# Designing a minibinder against an HNH endonuclease

The target is an HNH endonuclease from Hyphomicrobiales, possibly a single domain of it.

Target sequence: MPKLRRLRDDAYNRQDGHCWYCGRLMSPADGIDSSRCTAEHLLPQCEGGKDKRDNVVAACWLCNSRRHRRKVPLSPEAYYIHVRALIAEGRWHVRCWMPDRILS

Starting minibinder sequence: NIIDDIIDLLERIKRALEKGDYKKARRYINIFIDILDDIIDMLEKEGDPDEKKLIRILRRFKLKGIELAESPPEDMRERLEELLEEFKKELKNQ

Predicted complex (target, then binder):
Amino acid sequence: MPKLRRLRDDAYNRQDGHCWYCGRLMSPADGIDSSRCTAEHLLPQCEGGKDKRDNVVAACWLCNSRRHRRKVPLSPEAYYIHVRALIAEGRWHVRCWMPDRILS
Amino acid sequence: NIIDDIIDLLERIKRALEKGDYKKARRYINIFIDILDDIIDMLEKEGDPDEKKLIRILRRFKLKGIELAESPPEDMRERLEELLEEFKKELKNQ
């Protein structure tokens, strides 16, 4: 999936390394932690979404995984609003990625 | 799939233990604990009552992960394998 990887990396750079949903700094996509960068389609592929710059954002693994697991799905935009509401209430706890966090 | 990703991490811990790389194994066990803690915290803050059972299950596995990280090296492989099989049974078969 080289094109999707490039789109993810481009989105990561456009977002200054911050998750599209929660805003935390993300670790590299080849990491294994909850803050690692993933590709997120704003319109899902199963609904006709394409691998294009305006349809791919970078989201941390935790936000991406949680949104897709919800019993009643939220659109990316609705989930963004949901996450931001929790952050404003002090109810969103996520670990920030730090270089060499565990001394590699 | 979130469950499959966590199982992949547990398999990486297993492979590190098979190689005797206990430093890497402990590092990955701590990441496993942190991932569960992040998921539990997010589920609690989202407040979906349908997820209460999942939260209880994840808390139990978080405690097992802590116990595993504190284990002497000679016990870690067996305890990891038990944890992995229990995790699959509880969360992949739900």
């Amino acid at each position: 999936m080289p094109k999707l990887r490039r789109l993810r990396d481009d989105a990561y750079n456009r977002q200054d390394g911050h998750c599209w949903y929660c805003g935390r700094l993300m670790s590299p996509a080849d990491g294994i932690d909850s803050s690692r960068c993933t590709a997120e389609h704003l319109l899902p592929q199963c609904e006709g979404g394409k691998d294009k710059r305006d349809n791919v954002v970078a989201a941390c693994w935790l936000c991406n995984s949680r949104r897709h697991r919800r019993k009643v799905p939220l659109s990316p935009e609705a989930y963004y609003i949901h996450v931001r509401a929790l952050i404003a209430e002090g109810r969103w706890h996520v670990r920030c990625w730090m270089p060499d966090r565990i001394l590699s | 799939n979130i469950i499959d990703d966590i199982i992949d991490l547990l398999e990486r811990i297993k492979r590190a233990l098979e190689k005797g790389d206990y430093k890497k194994a402990r590092r990955y066990i701590n990441i496993f604990i942190d991932i569960l803690d992040d998921i539990i915290d997010m589920l609690e803050k989202e407040g979906d009552p349908d997820e209460k059972k999942l939260i209880r299950i994840l808390r139990r596995f978080k405690l097992k992960g802590i116990e595993l990280a504190e284990s002497p090296p000679e016990d870690m492989r067996e305890r990891l394998e038990e944890l992995l099989e229990e995790f699959k049974k509880e969360l992949k078969n739900q």

Every structure and outcome described here is predicted by a model, and none has been checked by experiment.

## The binder's second and third helices

What does K45→A do in the binder's second helix? The calculation disfavors it. The mutation trades a long, positively charged side chain for a methyl group, but neither the starting design nor the variant has a reliably predicted position on the target, so contacts cannot explain the difference. The starting sequence remains the working design.

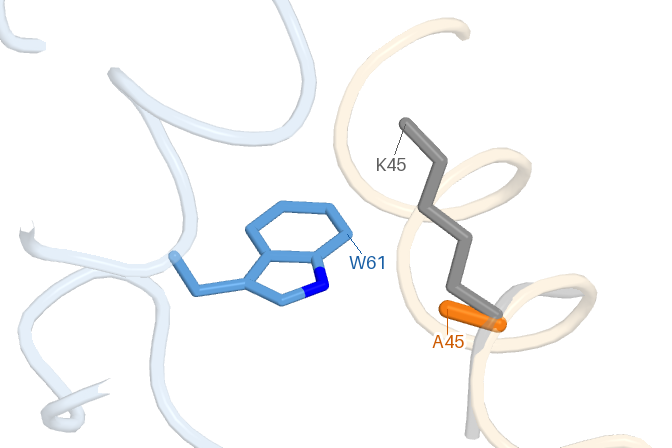
K45→A near target W61, with the old binder laid onto the new pose, the old side chain in gray, the new one in orange and target residues in blue. Dashes in these pictures mark polar contacts in a single prediction; the description keeps to bonds found in a majority of the models.

How does the binder fare with I35→M + L54→F? This pair is strongly favored and becomes the working design. The model now places the binder with confidence: M35, in the second helix, lies against target D33 and W61, and F54, in the third, rests on target R69. Flexible methionine can mold itself to a tryptophan ring, while phenylalanine offers a flat face to arginine. Either could help seat the binder, and this variant cannot divide the credit.

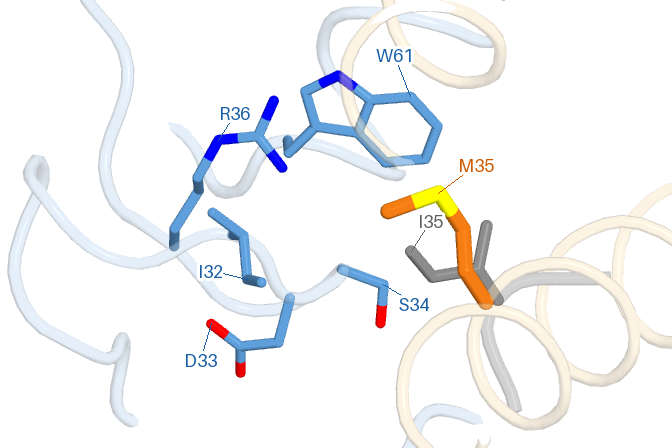
I35→M with target I32, D33, S34, R36 and W61.

What happens with F54→Y, which adds a hydroxyl to that ring? The calculation strongly disfavors it. Binder F54 lies against target R69, whereas the tyrosine variant has no dependable docking position. Tyrosine often pairs well with arginine, so the result may mean that this spot lacks room or a partner for the hydroxyl.

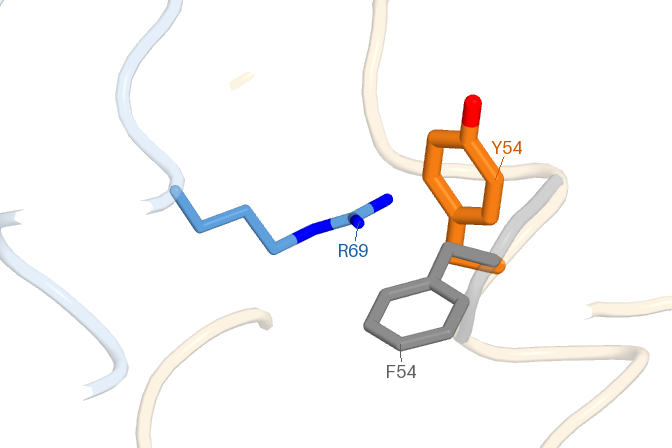
F54→Y beside target R69, with the variant laid onto the earlier design's pose.

## Around target W61 and L62

What comes of D5→W in the binder's first helix? It is heavily disfavored. Binder D5 both touches target W61 and forms a hydrogen bond with it, and with tryptophan in its place the model cannot settle on a complex. A carboxylate can accept a hydrogen bond from the indole NH. Tryptophan cannot do that job, and its bulk probably crowds the site.

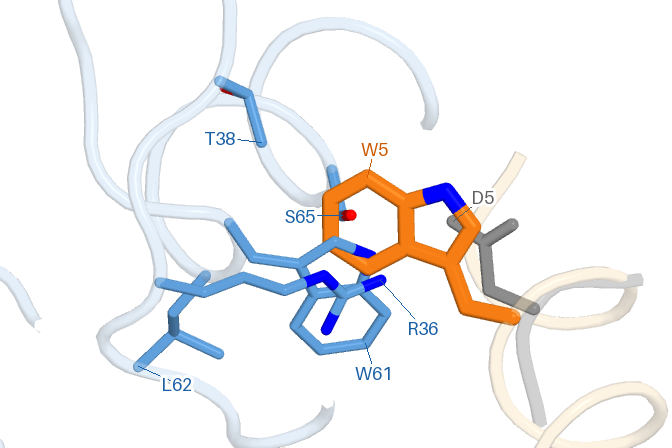
D5→W among target R36, T38, W61, L62 and S65, with the variant laid onto the earlier design's pose.

How does M42→I, in the second helix, compare? The calculation disfavors the swap. Binder M42 reaches target L62, R66 and W92, while isoleucine keeps R66 and W92 but loses L62. Both side chains are hydrophobic, so shape is the likely issue: the shorter, branched one seems to fill the space less well.

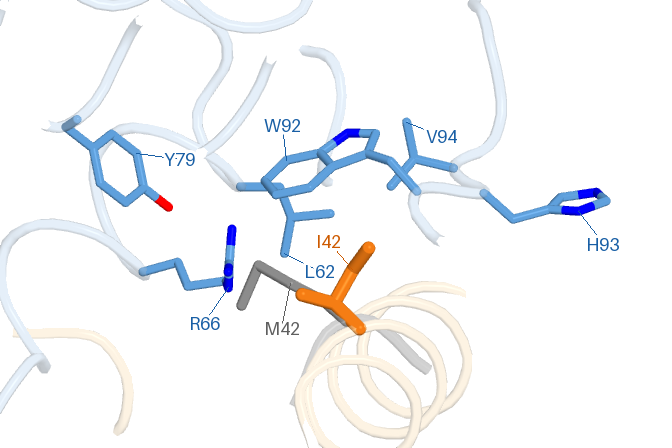
M42→I with target L62, R66, Y79, W92, H93 and V94.

## The edges of the interface

What is the effect of E46→A near the end of the binder's second helix? This variant is strongly disfavored. Binder E46 forms salt bridges with target R66 and R70, makes a hydrogen bond to H82 and leans on R66 and W92. Alanine has neither the charge nor the reach for this network, which plausibly explains why the predicted docking becomes uncertain.

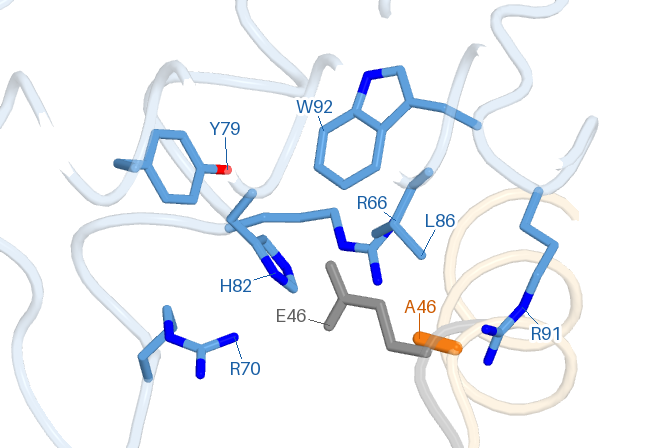
E46→A with target R66, R70, Y79, H82, L86, R91 and W92.

And R12→F, in the first helix? It is disfavored by the calculation. Binder R12 touches I32 in a target loop, and phenylalanine does the same, so the contacts leave the result unexplained. A hydrophobic neighbor on the target does not guarantee a benefit from a more hydrophobic side chain.

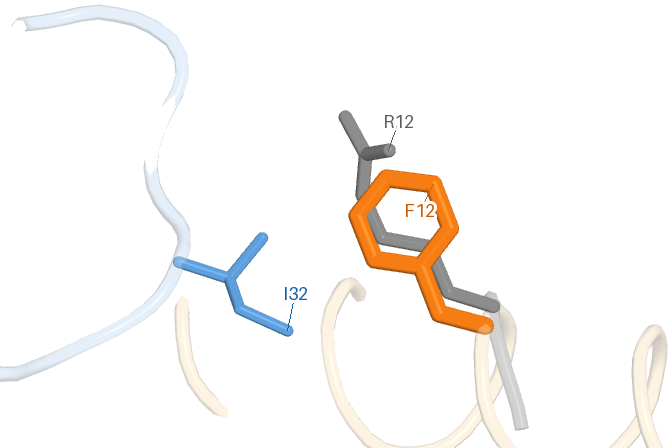
R12→F beside target I32.

Where does D50→L, in the third helix, leave the binder? The calculation comes down heavily against it. Binder D50 forms a salt bridge with target K71, which leucine cannot make, and the variant has no trustworthy placement. Aspartate also suits the first turn of a helix, so the cost may lie partly in the binder's own structure.

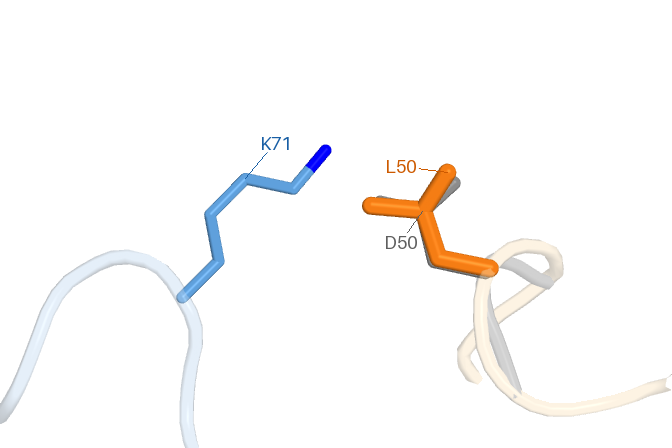
D50→L near target K71, with the variant laid onto the earlier design's pose.

## Along the binder's second helix

What follows from I39→S + D41→Y + E51→Q? Together they are strongly disfavored, and the model loses confidence in the complex. In the working design, binder I39 sits against target W61, D41 touches H93, and E51 forms salt bridges with R66 and R69. The variant removes hydrophobic bulk, introduces a large ring and neutralizes charges facing a positive surface. Any of these could contribute, and none can be singled out.

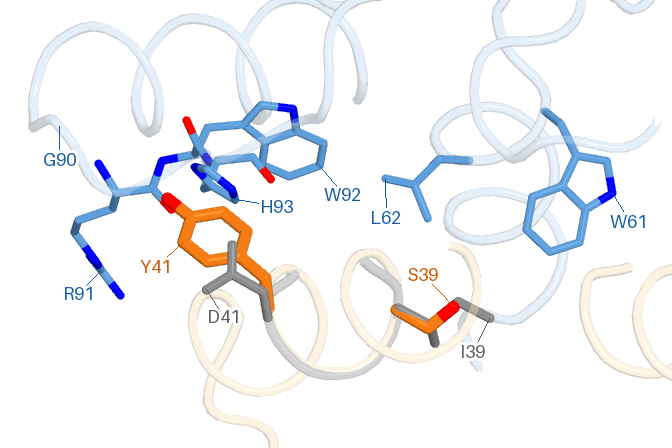
D41→Y + I39→S among target W61, L62, G90, R91, W92 and H93, with the variant laid onto the earlier design's pose.

What does K45→A do in a binder that carries M35 and F54? Here the calculation strongly favors it, and it joins the working design. Binder K45 touches target R91 and makes a backbone hydrogen bond with it. Alanine keeps these contacts and also meets W92. Elsewhere, binder E46 comes to rest against target H82, although binder D34 loses its contact and salt bridge with R95.

Removing a long, positive side chain next to an arginine may ease repulsion and let the helix sit closer. Since the same mutation is disfavored in the starting sequence, its value seems to depend on the binder already having a defined way to dock.

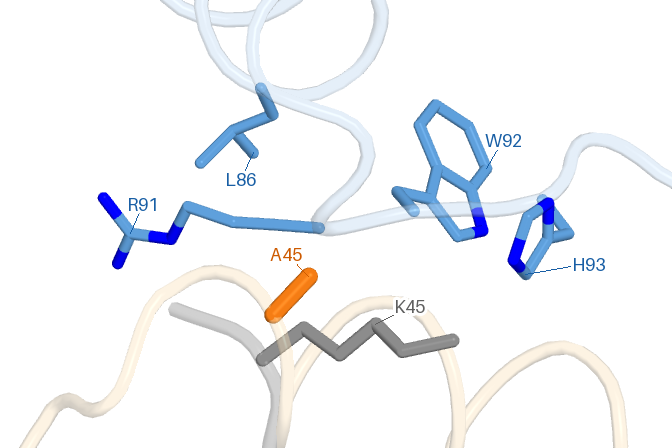
K45→A with target L86, R91, W92 and H93.

How is M42→A, one turn back along the helix, received? It is disfavored. Alanine still touches target L62, R66 and W92, as methionine does, but its neighbors suffer: binder D38 parts from L62, L43 parts from R66, and D48 loses its salt bridge to R66. Taken with the isoleucine variant, this suggests that methionine's length helps seat the surrounding interface.

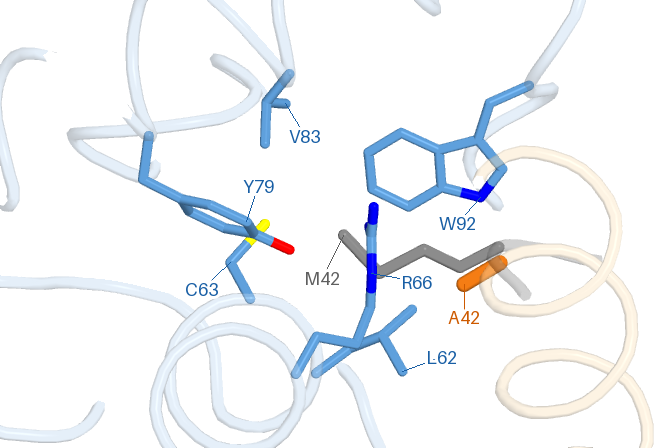
M42→A with target L62, C63, R66, Y79, V83 and W92.

## Facing target R66 and R69

What difference does L43→E + D50→E make? The calculation is essentially indifferent, and the working design stays as it is. Binder L43 lies against target R66, and glutamate keeps that contact while adding salt bridges to R66 and R69. Binder D50 now only grazes target K71, whereas the longer E50 reaches it and forms a salt bridge. However, binder D48 and E51 both lose their bridges to R66. The acidic side chains may be competing for the same arginine, so that gains and losses cancel.

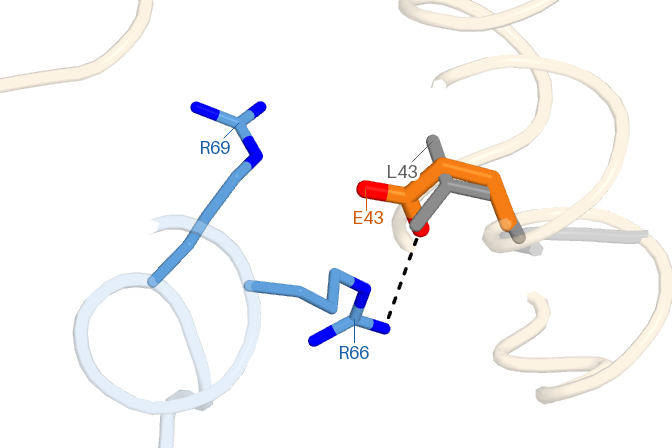
L43→E with target R66 and R69.

What about D37→G + L43→T, both in the second helix? This variant is neither favored nor disfavored to any clear degree, and it is not kept. Glycine gives up the contact and salt bridge that binder D37 makes with target R95. Threonine touches target R66, as leucine does, and adds a hydrogen bond to it. Nearby, binder M42 gains target V83 and E46 gains a hydrogen bond to Y79, but E46 no longer leans on R66 and D48 loses its bridge to it. The effects may offset each other, so neither mutation can be called harmless alone.

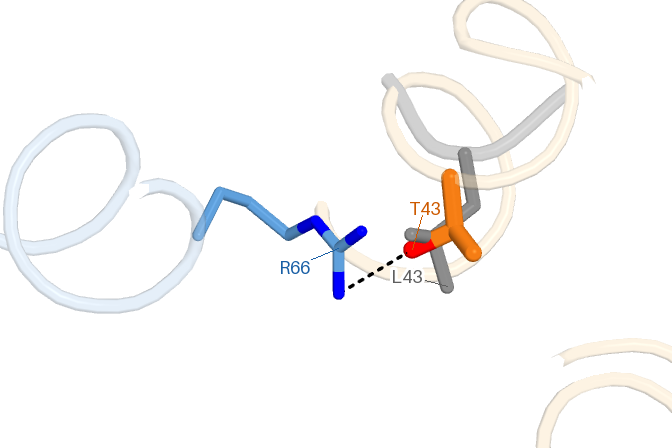
L43→T beside target R66.

How does the third helix take F54→W? The mutation is strongly disfavored. Binder F54 rests on target R69, but with tryptophan no convincing arrangement emerges. Tyrosine and tryptophan are both larger than phenylalanine and both carry a polar group, which suggests that this site prefers a compact, nonpolar ring.

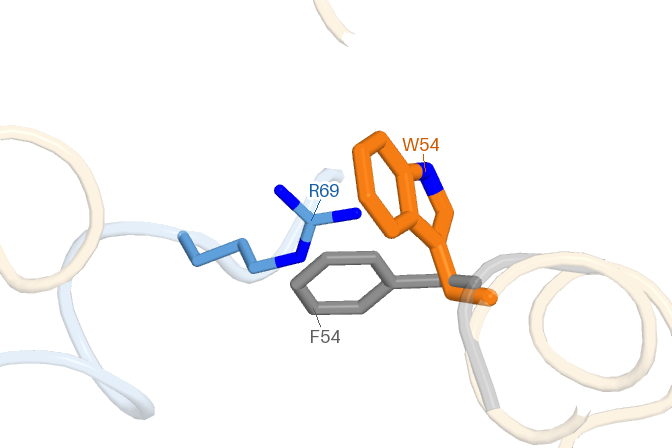
F54→W beside target R69, with the variant laid onto the earlier design's pose.

## The target helix bearing W61 and R69

What results from I39→A in the binder's second helix? The calculation disfavors it. Binder I39 nestles against target W61 and L62, while alanine misses W61 and only brushes L62. A methyl group is probably too small to cover this hydrophobic patch.

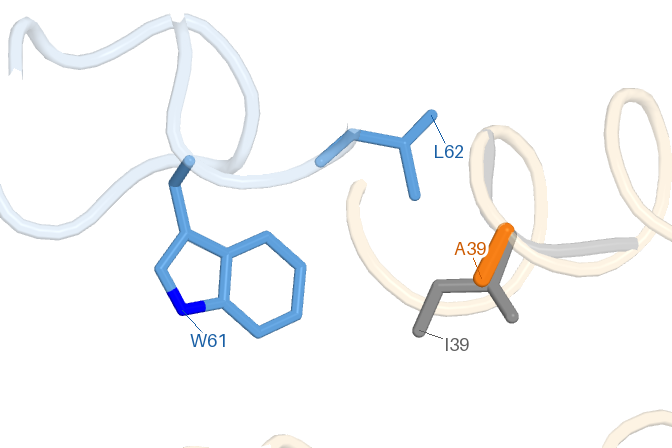
I39→A with target W61 and L62.

How do things stand after I2→M + P49→E + S71→A? The combination is favored and becomes the working design. Binder I2, in the first helix, touches target W61 and S65, and methionine extends that contact to R66 and R69. Position 49, at the start of the third helix, and position 71, in a loop, make no lasting contact with the target before or after. Elsewhere, binder D34 regains its contact and salt bridge with target R95 and M42 meets C63, while D38 leaves L62 and E46 stops leaning on R66.

The reach of M2 is the most visible explanation. Still, the other mutations could act through the binder's fold or overall charge, and none is tested alone.

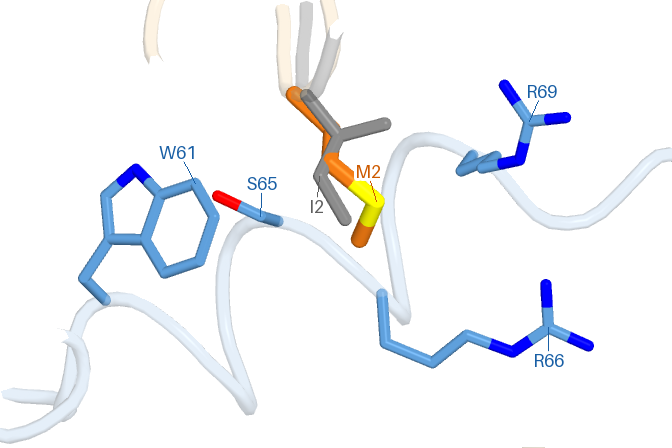
I2→M with target W61, S65, R66 and R69.

What does the model make of M35→K + F54→Y? The pair is strongly disfavored and leaves no reliable docking position. In the working design, binder M35 lies against target D33, S34 and W61, and F54 against R69. Lysine might pair with D33, but it also brings a charge into a packed site. Because F54→Y alone is strongly disfavored in an earlier design, this result says little about the lysine itself.

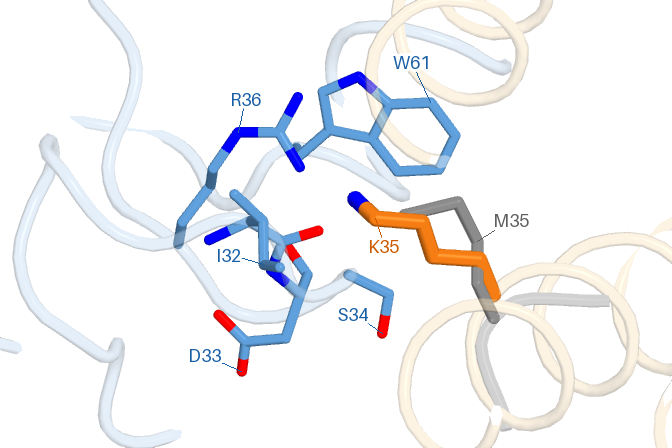
M35→K among target I32, D33, S34, R36 and W61, with the variant laid onto the earlier design's pose.

## What this target wants from a binder

The best design carries I2→M + I35→M + K45→A + P49→E + L54→F + S71→A. The calculation strongly favors it over the start and predicts its interface with confidence.

Final minibinder sequence: NMIDDIIDLLERIKRALEKGDYKKARRYINIFIDMLDDIIDMLEAEGDEDEKKFIRILRRFKLKGIELAEAPPEDMRERLEELLEEFKKELKNQ

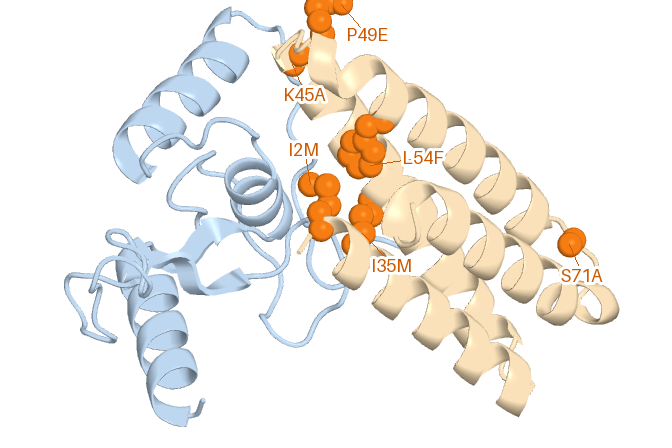
The whole final complex, with the target in pale blue, the binder in pale orange and the side chains that differ from the start as orange spheres.

The predictions favor hydrophobic side chains of the right shape around target W61, L62 and W92. On the binder, that means bulk at position 39 and the length of methionine at 42. Methionines at 2 and 35 also cover W61, though each arrives alongside other mutations. Position 54 prefers phenylalanine against target R69, and once the binder is docked, position 45 prefers small, uncharged alanine beside target R91 and W92.

Around this core, the predictions favor acidic side chains. Binder E46 engages target R66, R70 and H82, and binder D5 hydrogen-bonds to target W61. Aspartate is also preferred to leucine at binder position 50, although its contact with target K71 comes and goes. Binder D48 and E51 pair with target R66, and binder D34, D37 and D38 with target R95, but their individual worth is untested.

The calculations argue against tyrosine or tryptophan at binder position 54, tryptophan at 5, phenylalanine at 12, shorter side chains at 39 or 42, and nonpolar replacements for the acids at 46 or 50. Adding polar contacts to target R66 through position 43 brings no net predicted gain in the combinations tried, so a new contact is best judged together with those it displaces.